# Antibody mutations at the surface of a helix-turn-helix regulator

The target was a helix-turn-helix transcriptional regulator from Cyanophyceae, possibly a single domain of it.

Target sequence: MVEIAKVINISPTYFASLFKRATGISPHQYVIKQRVERAKMLLSKTDLAIANIALELGFSSQSHLTQQFKRFTGMTPKQVRPSS

Starting antibody Fv, with heavy (HC) and light (LC) chains each numbered sequentially: VH: QVQLQQPGAELVKPGASVKLSCKASGYTFTKYLLNWVKQRPGQGLEWIGNIDPSDDDTNYNEKFKRKATLTVDTSSSTAYMQLSSLTSDDSAVYYCVRLLGGEPGVSYWGQGTLVTVSA VL: DIVMTQAAPSVSVTPGESVSISCRSSKSLLDIFGDIQLYWFLQRPGQSPQLLIYRASNRASGVPDRFSGSGSGTAFTLRISRVEAEDVGVYYCLQRLESPKTFGAGTKLELK

Predicted starting complex, target first:
């Protein structure tokens, strides 16, 4: 967020406002959404432990991943993982 | 190099229990799920269940839920499967398996433990 | 449970020729991400199984290109061209779409 605002020479707060108006979510929430999409792929393609998926994707904890994953998808990582 | 080390054989009596070990080396033990697979002599493969070594979460094939108990000891990088109330149907080779890693197209199988249940 | 069927319990092939091994599932193995959760393993005599093909058509690390997987939905094929003596063993398909994971009964490859 801060780096993008610097590139286009506007305040981070103003950039976040414009981004949210255009997309319906904040830049921060967009980054988290992208991490959740990558988590889905790792759950589908690998047997990585869910705690390790959280670490590799930059979530602060497995609980943080699970909370955000459920918010964006309606399901927990365990519920989505086929035959975990 | 990734290795899953299992004892070669166990001879046990009907009605007893046995605890099979699987010592992992060459990778971070808590990073991947660990699976257990049964193969009766001259027969196919059956998935028993798996365990997440980072939080002890388990998933069982319902067929084995009353037969097998999966545990780990992360301090020794060792997974365990306890088989209870042994019968001749439990005589088989049991594998511990890291089926799918973070790397594409890799699986690691232990050498298997032959459990023989005899009176 | 998803039933995995390998209709042929064995196949015989002359060295240097090609063979196909079939596997069918009782439901589609396509997951919500568009990945086909079908896997092929080879168990050579006296050895543990080894992964040959992951997600229906991708060769595992170190597997020669004479092995190829194909299929979608409920019907899958493993093709082995220029069969060699080291290819002898039992071939299993596995589904990872739903718990419990289930294997086919296996197809034994023998040389004539």
């Amino acid at each position: 967020m801060v780096e993008i605002a610097k590139v286009i020479n506007i305040s981070p707060t103003y950039f976040a406002s414009l981004f949210k108006r255009a997309t319906g979510i904040s830049p921060h929430q967009y980054v988290i959404k992208q991490r959740v999409e990558r988590a889905k792929m790792l759950l589908s393609k690998t047997d990585l432990a869910i705690a390790n998926i959280a670490l590799e994707l930059g979530f602060s904890s497995q609980s943080h991943l699970t909370q955000q994953f459920k918010r964006f998808t309606g399901m927990t990582p365990k519920q989505v993982r086929p035959s975990s | 190099q990734v290795q899953l080390q299992q004892p070669g054989a166990e001879l046990v009596k009907p009605g007893a229990s046995v605890k099979l070990s699987c010592k992992a080396s060459g990778y971070t033990f808590t990073k991947y799920l660990l699976n257990w697979v049964k193969q009766r002599p001259g027969q196919g493969l059956e998935w028993i269940g798996n365990i997440d070594p980072s939080d002890d979460d388990t998933n069982y094939n319902e067929k084995f839920k009353r037969k097998a108990t999966l545990t780990v000891d992360t301090s020794s990088s060792t997974a365990y499967m306890q088989l209870s109330s042994l019968t001749s149907d439990d005589s088989a080779v049991y594998y511990c398996v890291r089926l799918l890693g973070g790397e594409p197209g890799v699986s690691y199988w232990g050498q298997g433990t032959l459990v023989t249940v005899s009176a | 449970d998803i039933v995995m069927t390998q209709a042929a319990p064995s196949v015989s092939v002359t060295p240097g020729e090609s063979v196909s091994i079939s596997c069918r599932s009782s439901k589609s193995l396509l997951d919500i991400f568009g990945d086909i959760q079908l896997y092929w393993f080879l168990q050579r005599p006296g050895q543990s199984p080894q992964l040959l093909i992951y997600r229906a058509s991708n060769r595992a690390s170190g597997v020669p290109d004479r092995f190829s997987g194909s299929g979608s939905g409920t019907a899958f094929t493993l093709r082995i061209s220029r069969v060699e003596a080291e290819d002898v063993g039992v071939y299993y398909c596995l589904q990872r779409l739903e718990s419990p994971k289930t294997f086919g009964a296996g197809t034994k490859l023998e040389l004539k």

All structures and outcomes here were computed, and none has been confirmed by experiment.

## Around the target's Asp47 loop

The first candidate was HC Leu100Phe, in CDR-H3. The leucine lay against target Thr46 and Asp47 and shared a backbone hydrogen bond with Asp47. The swap was predicted to be harmless, and the starting design remained the incumbent, or best design so far. Phenylalanine kept those contacts, suggesting room for a larger hydrophobic group, although HC Asn59 lost its hydrogen bond to the target's Ser84 backbone.

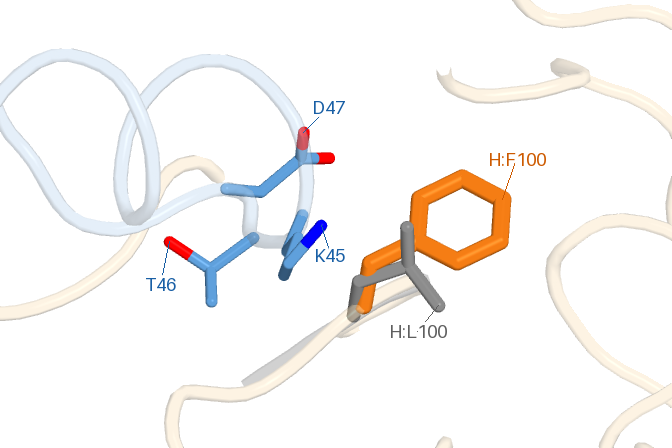
HC Leu100Phe beside target Lys45, Thr46 and Asp47, with the old side chain gray, the new one orange and target residues blue. Here and below, any dashes link polar atoms that lie close in one sampled model; the text follows the consensus of the predictions, so the two can differ.

HC Thr30Tyr replaced a CDR-H1 residue that only grazed target Ala49. The modelled interface deteriorated. The tyrosine could not be placed reliably, so the cause remained unclear.

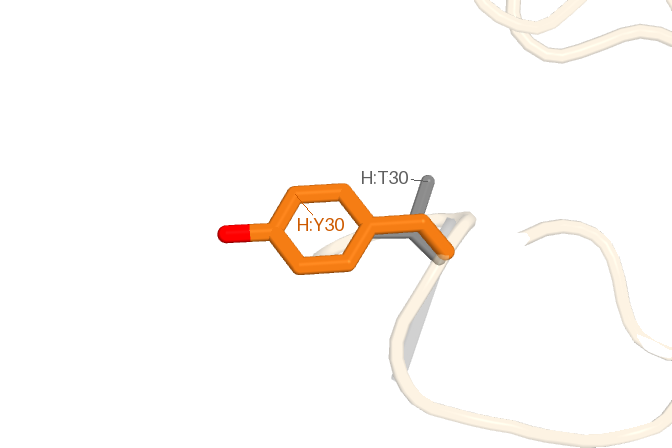
HC Thr30Tyr, with no target residue near enough to draw.

Next came LC Arg96Lys, in CDR-L3. The arginine formed a salt bridge with target Asp47 and hydrogen-bonded to the backbone of Leu43, Ser44 and Thr46, while sitting near the like-charged target Arg81. This candidate was predicted to bind far worse, and the lysine's position was uncertain. Positive charge alone was apparently insufficient: arginine's flat guanidinium group can donate hydrogen bonds across a wider span than lysine's amine.

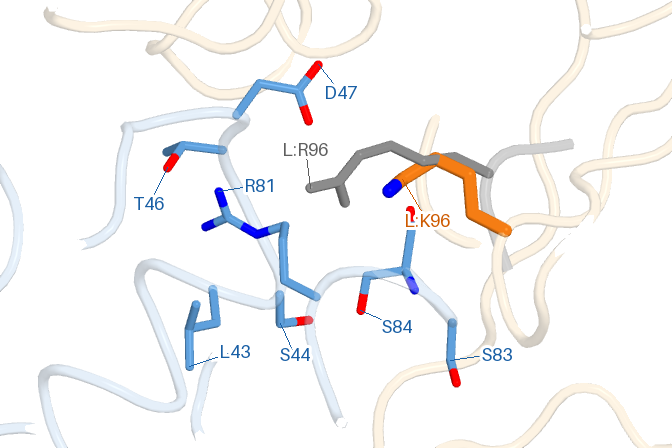
LC Arg96Lys among target Leu43, Ser44, Thr46, Asp47, Arg81, Ser83 and Ser84.

HC Tyr32His changed a CDR-H1 ring that rested on target Leu48. The modelled interface held about level, and the incumbent stayed. Histidine only brushed target Asp47, Leu48 and Ala49, so close packing here seemed dispensable.

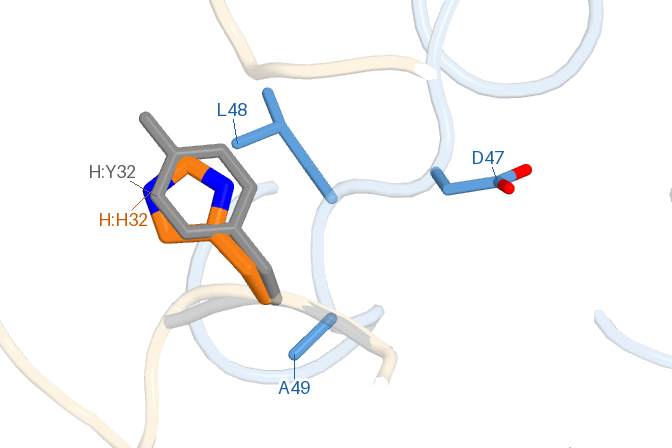
HC Tyr32His near target Asp47, Leu48 and Ala49.

At the next position, HC Leu33Tyr replaced a leucine that touched target Asp47 and Ser84 and made a backbone hydrogen bond with Asp47. The mutation was predicted to be harmful. Tyrosine kept those contacts and also reached target Ala49, while LC Arg96 gained a backbone-to-backbone bond with target Ser83. The contacts did not explain the decline, though the ring may have been too bulky.

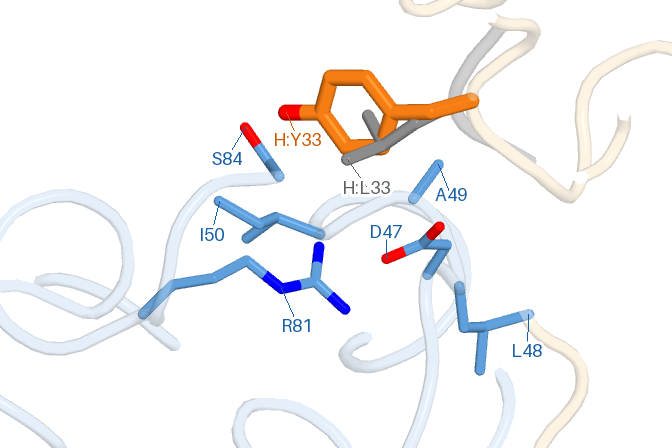
HC Leu33Tyr with target Asp47, Leu48, Ala49, Ile50, Arg81 and Ser84.

## The CDR1 and CDR3 loops

One candidate combined HC Tyr32Phe/LC Phe33His. The tyrosine lay on target Leu48, and the CDR-L1 phenylalanine on target Lys40, Ser44 and Val80. The modelled interface improved, making this the incumbent. HC Phe32 still covered Leu48, LC His33 met target Lys40, Met41 and Ser44, and HC Asn59 lost its bond to target Ser84. A more polar ring may have suited the lysine and serine, but neither mutation was tested alone, so neither could take the credit.

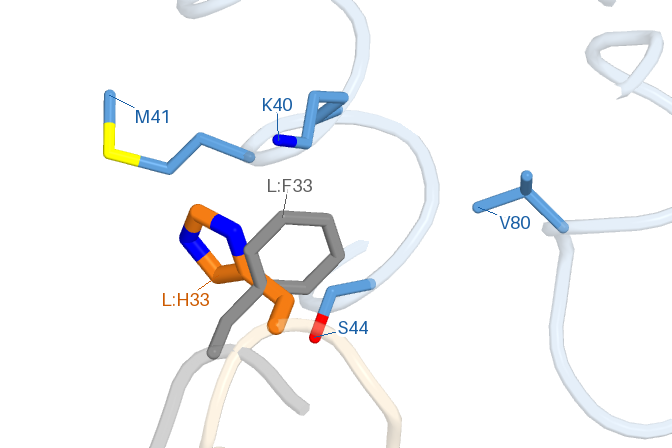
LC Phe33His against target Lys40, Met41, Ser44 and Val80.

LC Arg96Gln revisited the arginine that linked target Asp47 to the nearby backbone and now also touched target Pro82. The candidate was predicted to bind worse. Glutamine made only glancing contact with target Pro82 and Ser83, and LC Leu97 lost its backbone bond to Ser83. Although HC Leu100 gained a hydrogen bond to target Asp47, a shorter, neutral side chain probably could not replace the arginine's network.

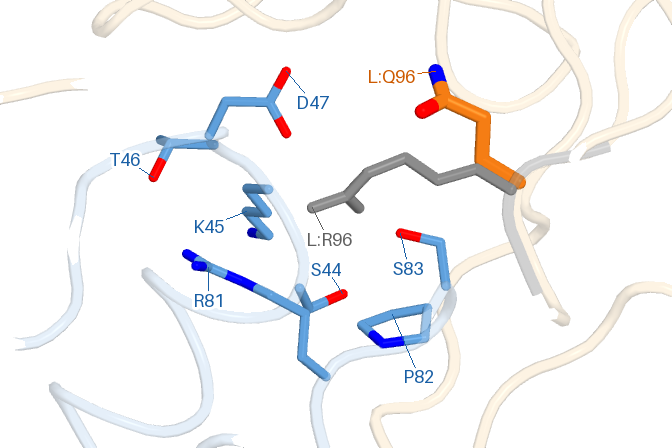
LC Arg96Gln with target Ser44, Lys45, Thr46, Asp47, Arg81, Pro82 and Ser83.

HC Leu33Ile/LC Glu98Gln altered a leucine then lying against target Asp47 and Arg81, and a CDR-L3 glutamate that skimmed target Ser83. Together they were predicted to be harmless, and neither was carried forward. Isoleucine kept the backbone bond to Asp47 but packed only against Arg81, while glutamine stayed peripheral. Both substitutions preserved size, which may be why they were tolerated.

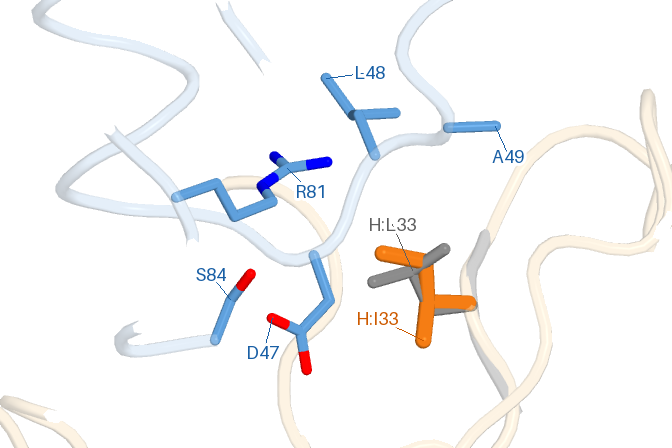
HC Leu33Ile with target Asp47, Leu48, Ala49, Arg81 and Ser84.

HC Gly105Ser changed a CDR-H3 residue with no persistent target contact. This candidate was predicted to bind better and became the incumbent. Serine made no lasting contact either, but HC Asn35 gained a hydrogen bond to target Asp47. Because serine allows fewer backbone conformations than glycine, it may have helped indirectly by steadying the loop.

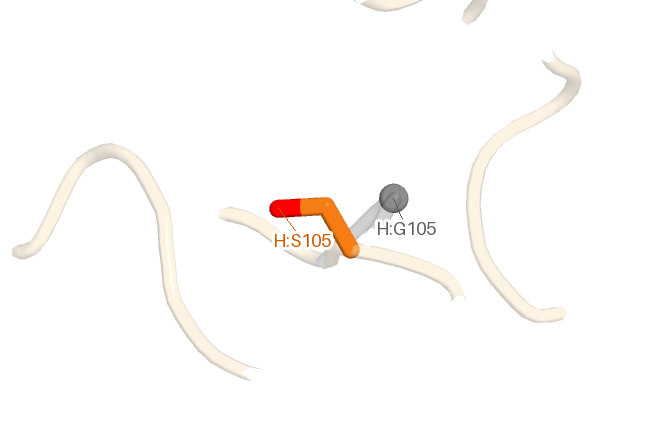
HC Gly105Ser, with no target residue within drawing range.

## The flanking helices and the target's tail

HC Lys31Tyr replaced a CDR-H1 lysine that lay along target Leu48 and Asn52, formed a salt bridge with Glu56 and bonded backbone to backbone with Ala49. The modelled interface deteriorated. Tyrosine retained the Ala49 bond and the Asn52 contact but lost the others. Lysine's flexible hydrocarbon stem and charged tip probably suited this mixed nonpolar and acidic patch better than a rigid ring.

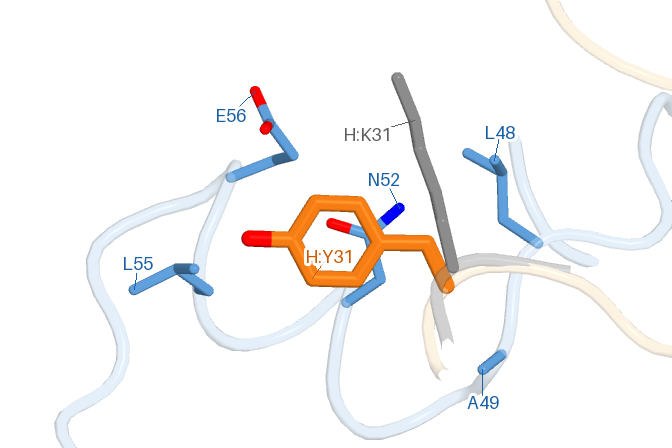
HC Lys31Tyr beside target Leu48, Ala49, Asn52, Leu55 and Glu56.

In CDR-L1, LC Asp31Ser shortened a side chain that hydrogen-bonded to target Ser44. The mutation was predicted to be helpful and joined the incumbent. The new serine scarcely reached Ser44. Elsewhere, HC Asn59 gained a hydrogen bond to target Lys78, and HC Lys31 lost its salt bridge with target Glu56, so that bridge was evidently not essential. Burying a carboxylate may have cost more than its bond repaid, though the contacts did not settle this.

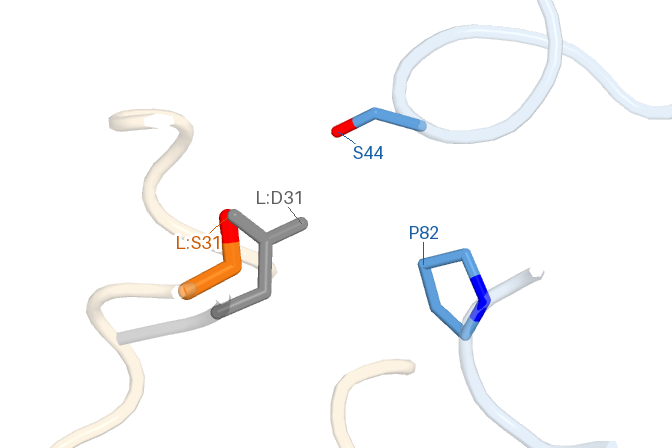
LC Asp31Ser near target Ser44 and Pro82.

LC Ile32Ala trimmed the adjacent residue, which had no regular contact with the target. Predicted binding was essentially unchanged, and the incumbent stood. Alanine also stayed clear of the target, consistent with a position outside the interface.

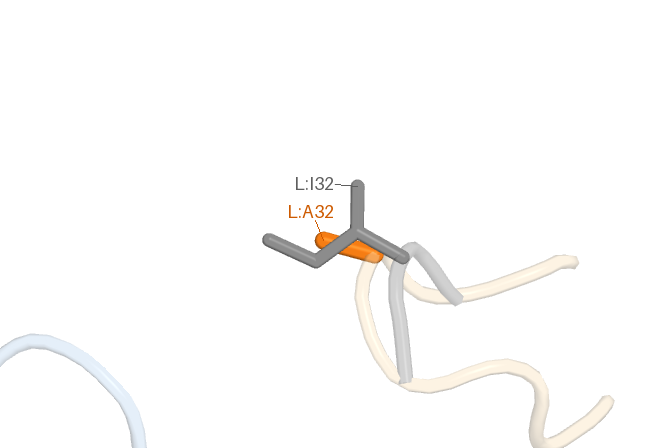
LC Ile32Ala, with no target residue close enough to show.

LC Gln37Tyr/Glu98Arg came next. The CDR-L1 glutamine hydrogen-bonded to both the side chain and backbone of target Ser44 and touched Pro82, while the glutamate grazed target Ser83. The modelled interface deteriorated sharply. Tyrosine lost the bond to Ser44's side chain, and arginine remained marginal. HC Leu100 left target Thr46, the backbone bond to target Asp47 shifted from it to HC Gly101, and HC Asn59 released target Lys78. The larger ring may have displaced the target loop, but the charge reversal could also have contributed.

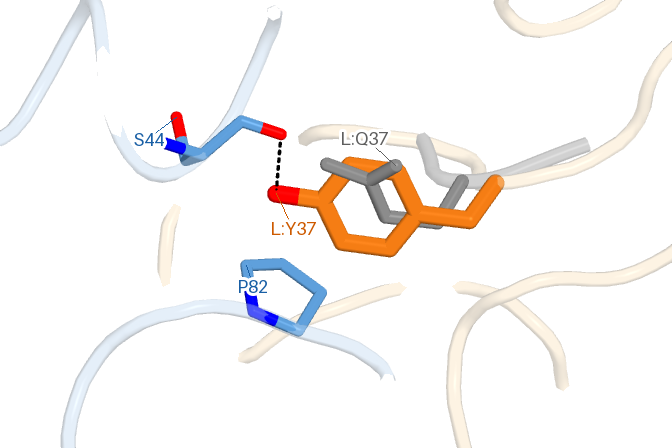
LC Gln37Tyr against target Ser44 and Pro82.

LC Lys101Glu reversed the charge of a CDR-L3 residue resting on target Ser83. The change was predicted to be harmful. Glutamate hydrogen-bonded to Ser83, and LC Arg55 gained a bond to the target's Lys45 backbone, but LC Arg96 lost its bonds to the backbone of target Leu43, Ser44 and Thr46. The new negative charge may have drawn that arginine out of position, outweighing the gains.

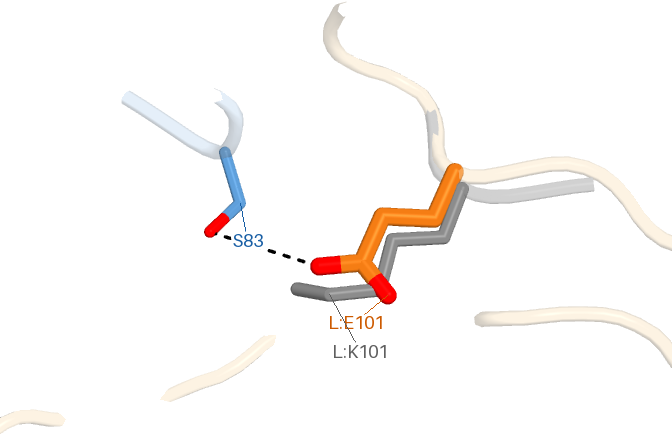
LC Lys101Glu next to target Ser83.

## The target's Lys45 to Ala49 stretch

HC Leu100Gln put a polar amide in place of the leucine covering target Thr46 and Asp47. This candidate was predicted to bind much worse, with no reliable placement for the glutamine. Since phenylalanine had been tolerated, the position probably needed hydrophobic character more than an exact shape.

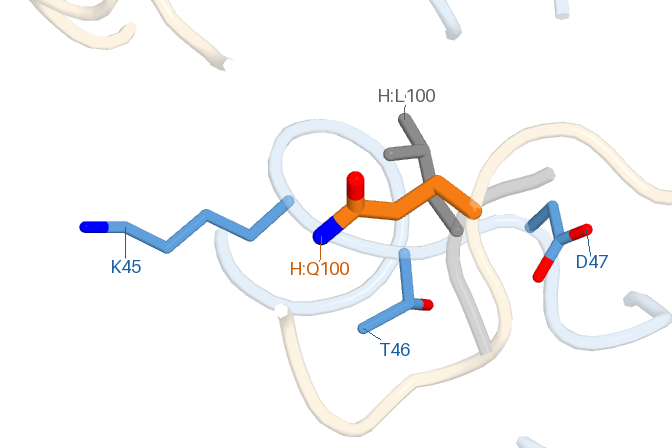
HC Leu100Gln by target Lys45, Thr46 and Asp47.

LC Asp35Glu/Arg96Thr changed both the arginine paired with target Asp47 and a CDR-L1 aspartate that hydrogen-bonded to target Ser44 and formed a salt bridge with Lys45. The pair was predicted to be very harmful. Glutamate kept the Lys45 bridge but lost Ser44, and threonine merely brushed target Pro82. A new salt bridge between HC Asp55 and target Lys78 did not compensate. The earlier substitutions made the missing arginine a likely cause, although the glutamate's share could not be separated.

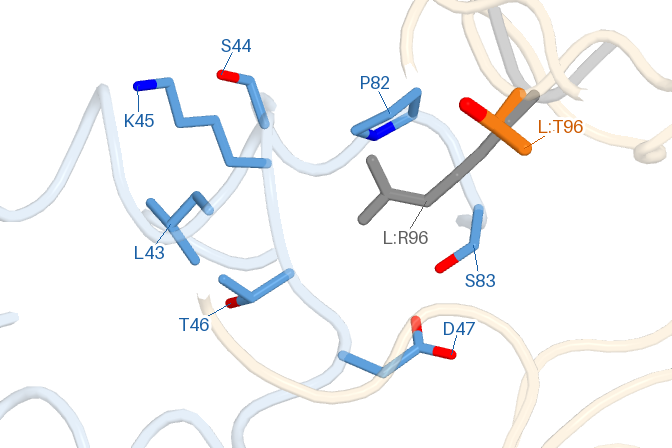
LC Arg96Thr with target Leu43, Ser44, Lys45, Thr46, Asp47, Pro82 and Ser83.

HC Phe32Trp/Asp52Pro replaced the ring on target Leu48 and a CDR-H2 aspartate touching target Ala49. The modelled interface deteriorated. Tryptophan reached target Asp47 as well as Leu48, and HC Lys31 regained its bridge to target Glu56, but proline made no sustained contact. HC Asp55 and Asn59 also lost their hydrogen bonds to target Gln62 and Lys78, respectively. Proline may have reshaped CDR-H2, though tryptophan's bulk could not be ruled out.

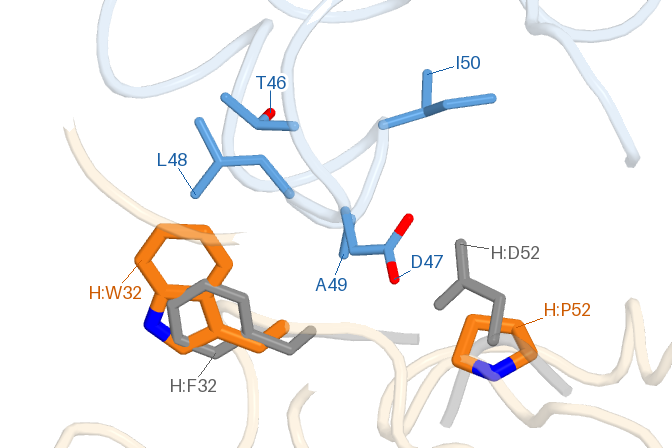
HC Phe32Trp/Asp52Pro with target Thr46, Asp47, Leu48, Ala49 and Ile50.

## What this target wants from a binder

The best design carried HC Tyr32Phe/Gly105Ser and LC Asp31Ser/Phe33His. It was predicted to bind far better than the starting antibody, and its interface was modelled with confidence.

Final sequence: VH: QVQLQQPGAELVKPGASVKLSCKASGYTFTKFLLNWVKQRPGQGLEWIGNIDPSDDDTNYNEKFKRKATLTVDTSSSTAYMQLSSLTSDDSAVYYCVRLLGGEPSVSYWGQGTLVTVSA VL: DIVMTQAAPSVSVTPGESVSISCRSSKSLLSIHGDIQLYWFLQRPGQSPQLLIYRASNRASGVPDRFSGSGSGTAFTLRISRVEAEDVGVYYCLQRLESPKTFGAGTKLELK

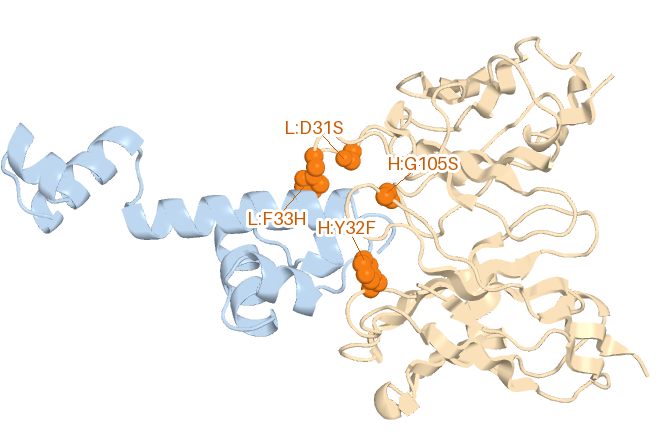
The final complex, with the target pale blue, the binder pale orange and side chains that differ from the start as orange spheres.

The predictions favored a binder organized around target Asp47 and the backbone on either side of it. LC position 96 needed arginine, which paired with that aspartate while hydrogen-bonding to the backbone of target Leu43, Ser44 and Thr46. HC position 100 suited leucine or phenylalanine, and HC position 33 a medium-sized aliphatic residue, each also bonding to Asp47 through its backbone.

Around this center, the predictions favored lysine over tyrosine at HC 31 and accepted a modest ring at HC 32, near target Leu48. At target Ser44 and Lys45, the best design kept LC Gln37 and Asp35, alongside a small, neutral LC Ser31 and the polar ring of LC His33. Polar CDR-H2 residues met target Gln62 and Lys78, and serine was preferred to glycine at HC 105 without direct contact.

The predictions argued against replacing LC Arg96, making HC 100 polar, introducing a negative charge at LC 101, or placing tyrosine at HC 30, 31 or 33. LC Gln37Tyr/Glu98Arg and HC Phe32Trp/Asp52Pro were disfavored as pairs. Extra contacts alone were a poor guide, and the mutations that were kept all left the network around target Asp47 in place.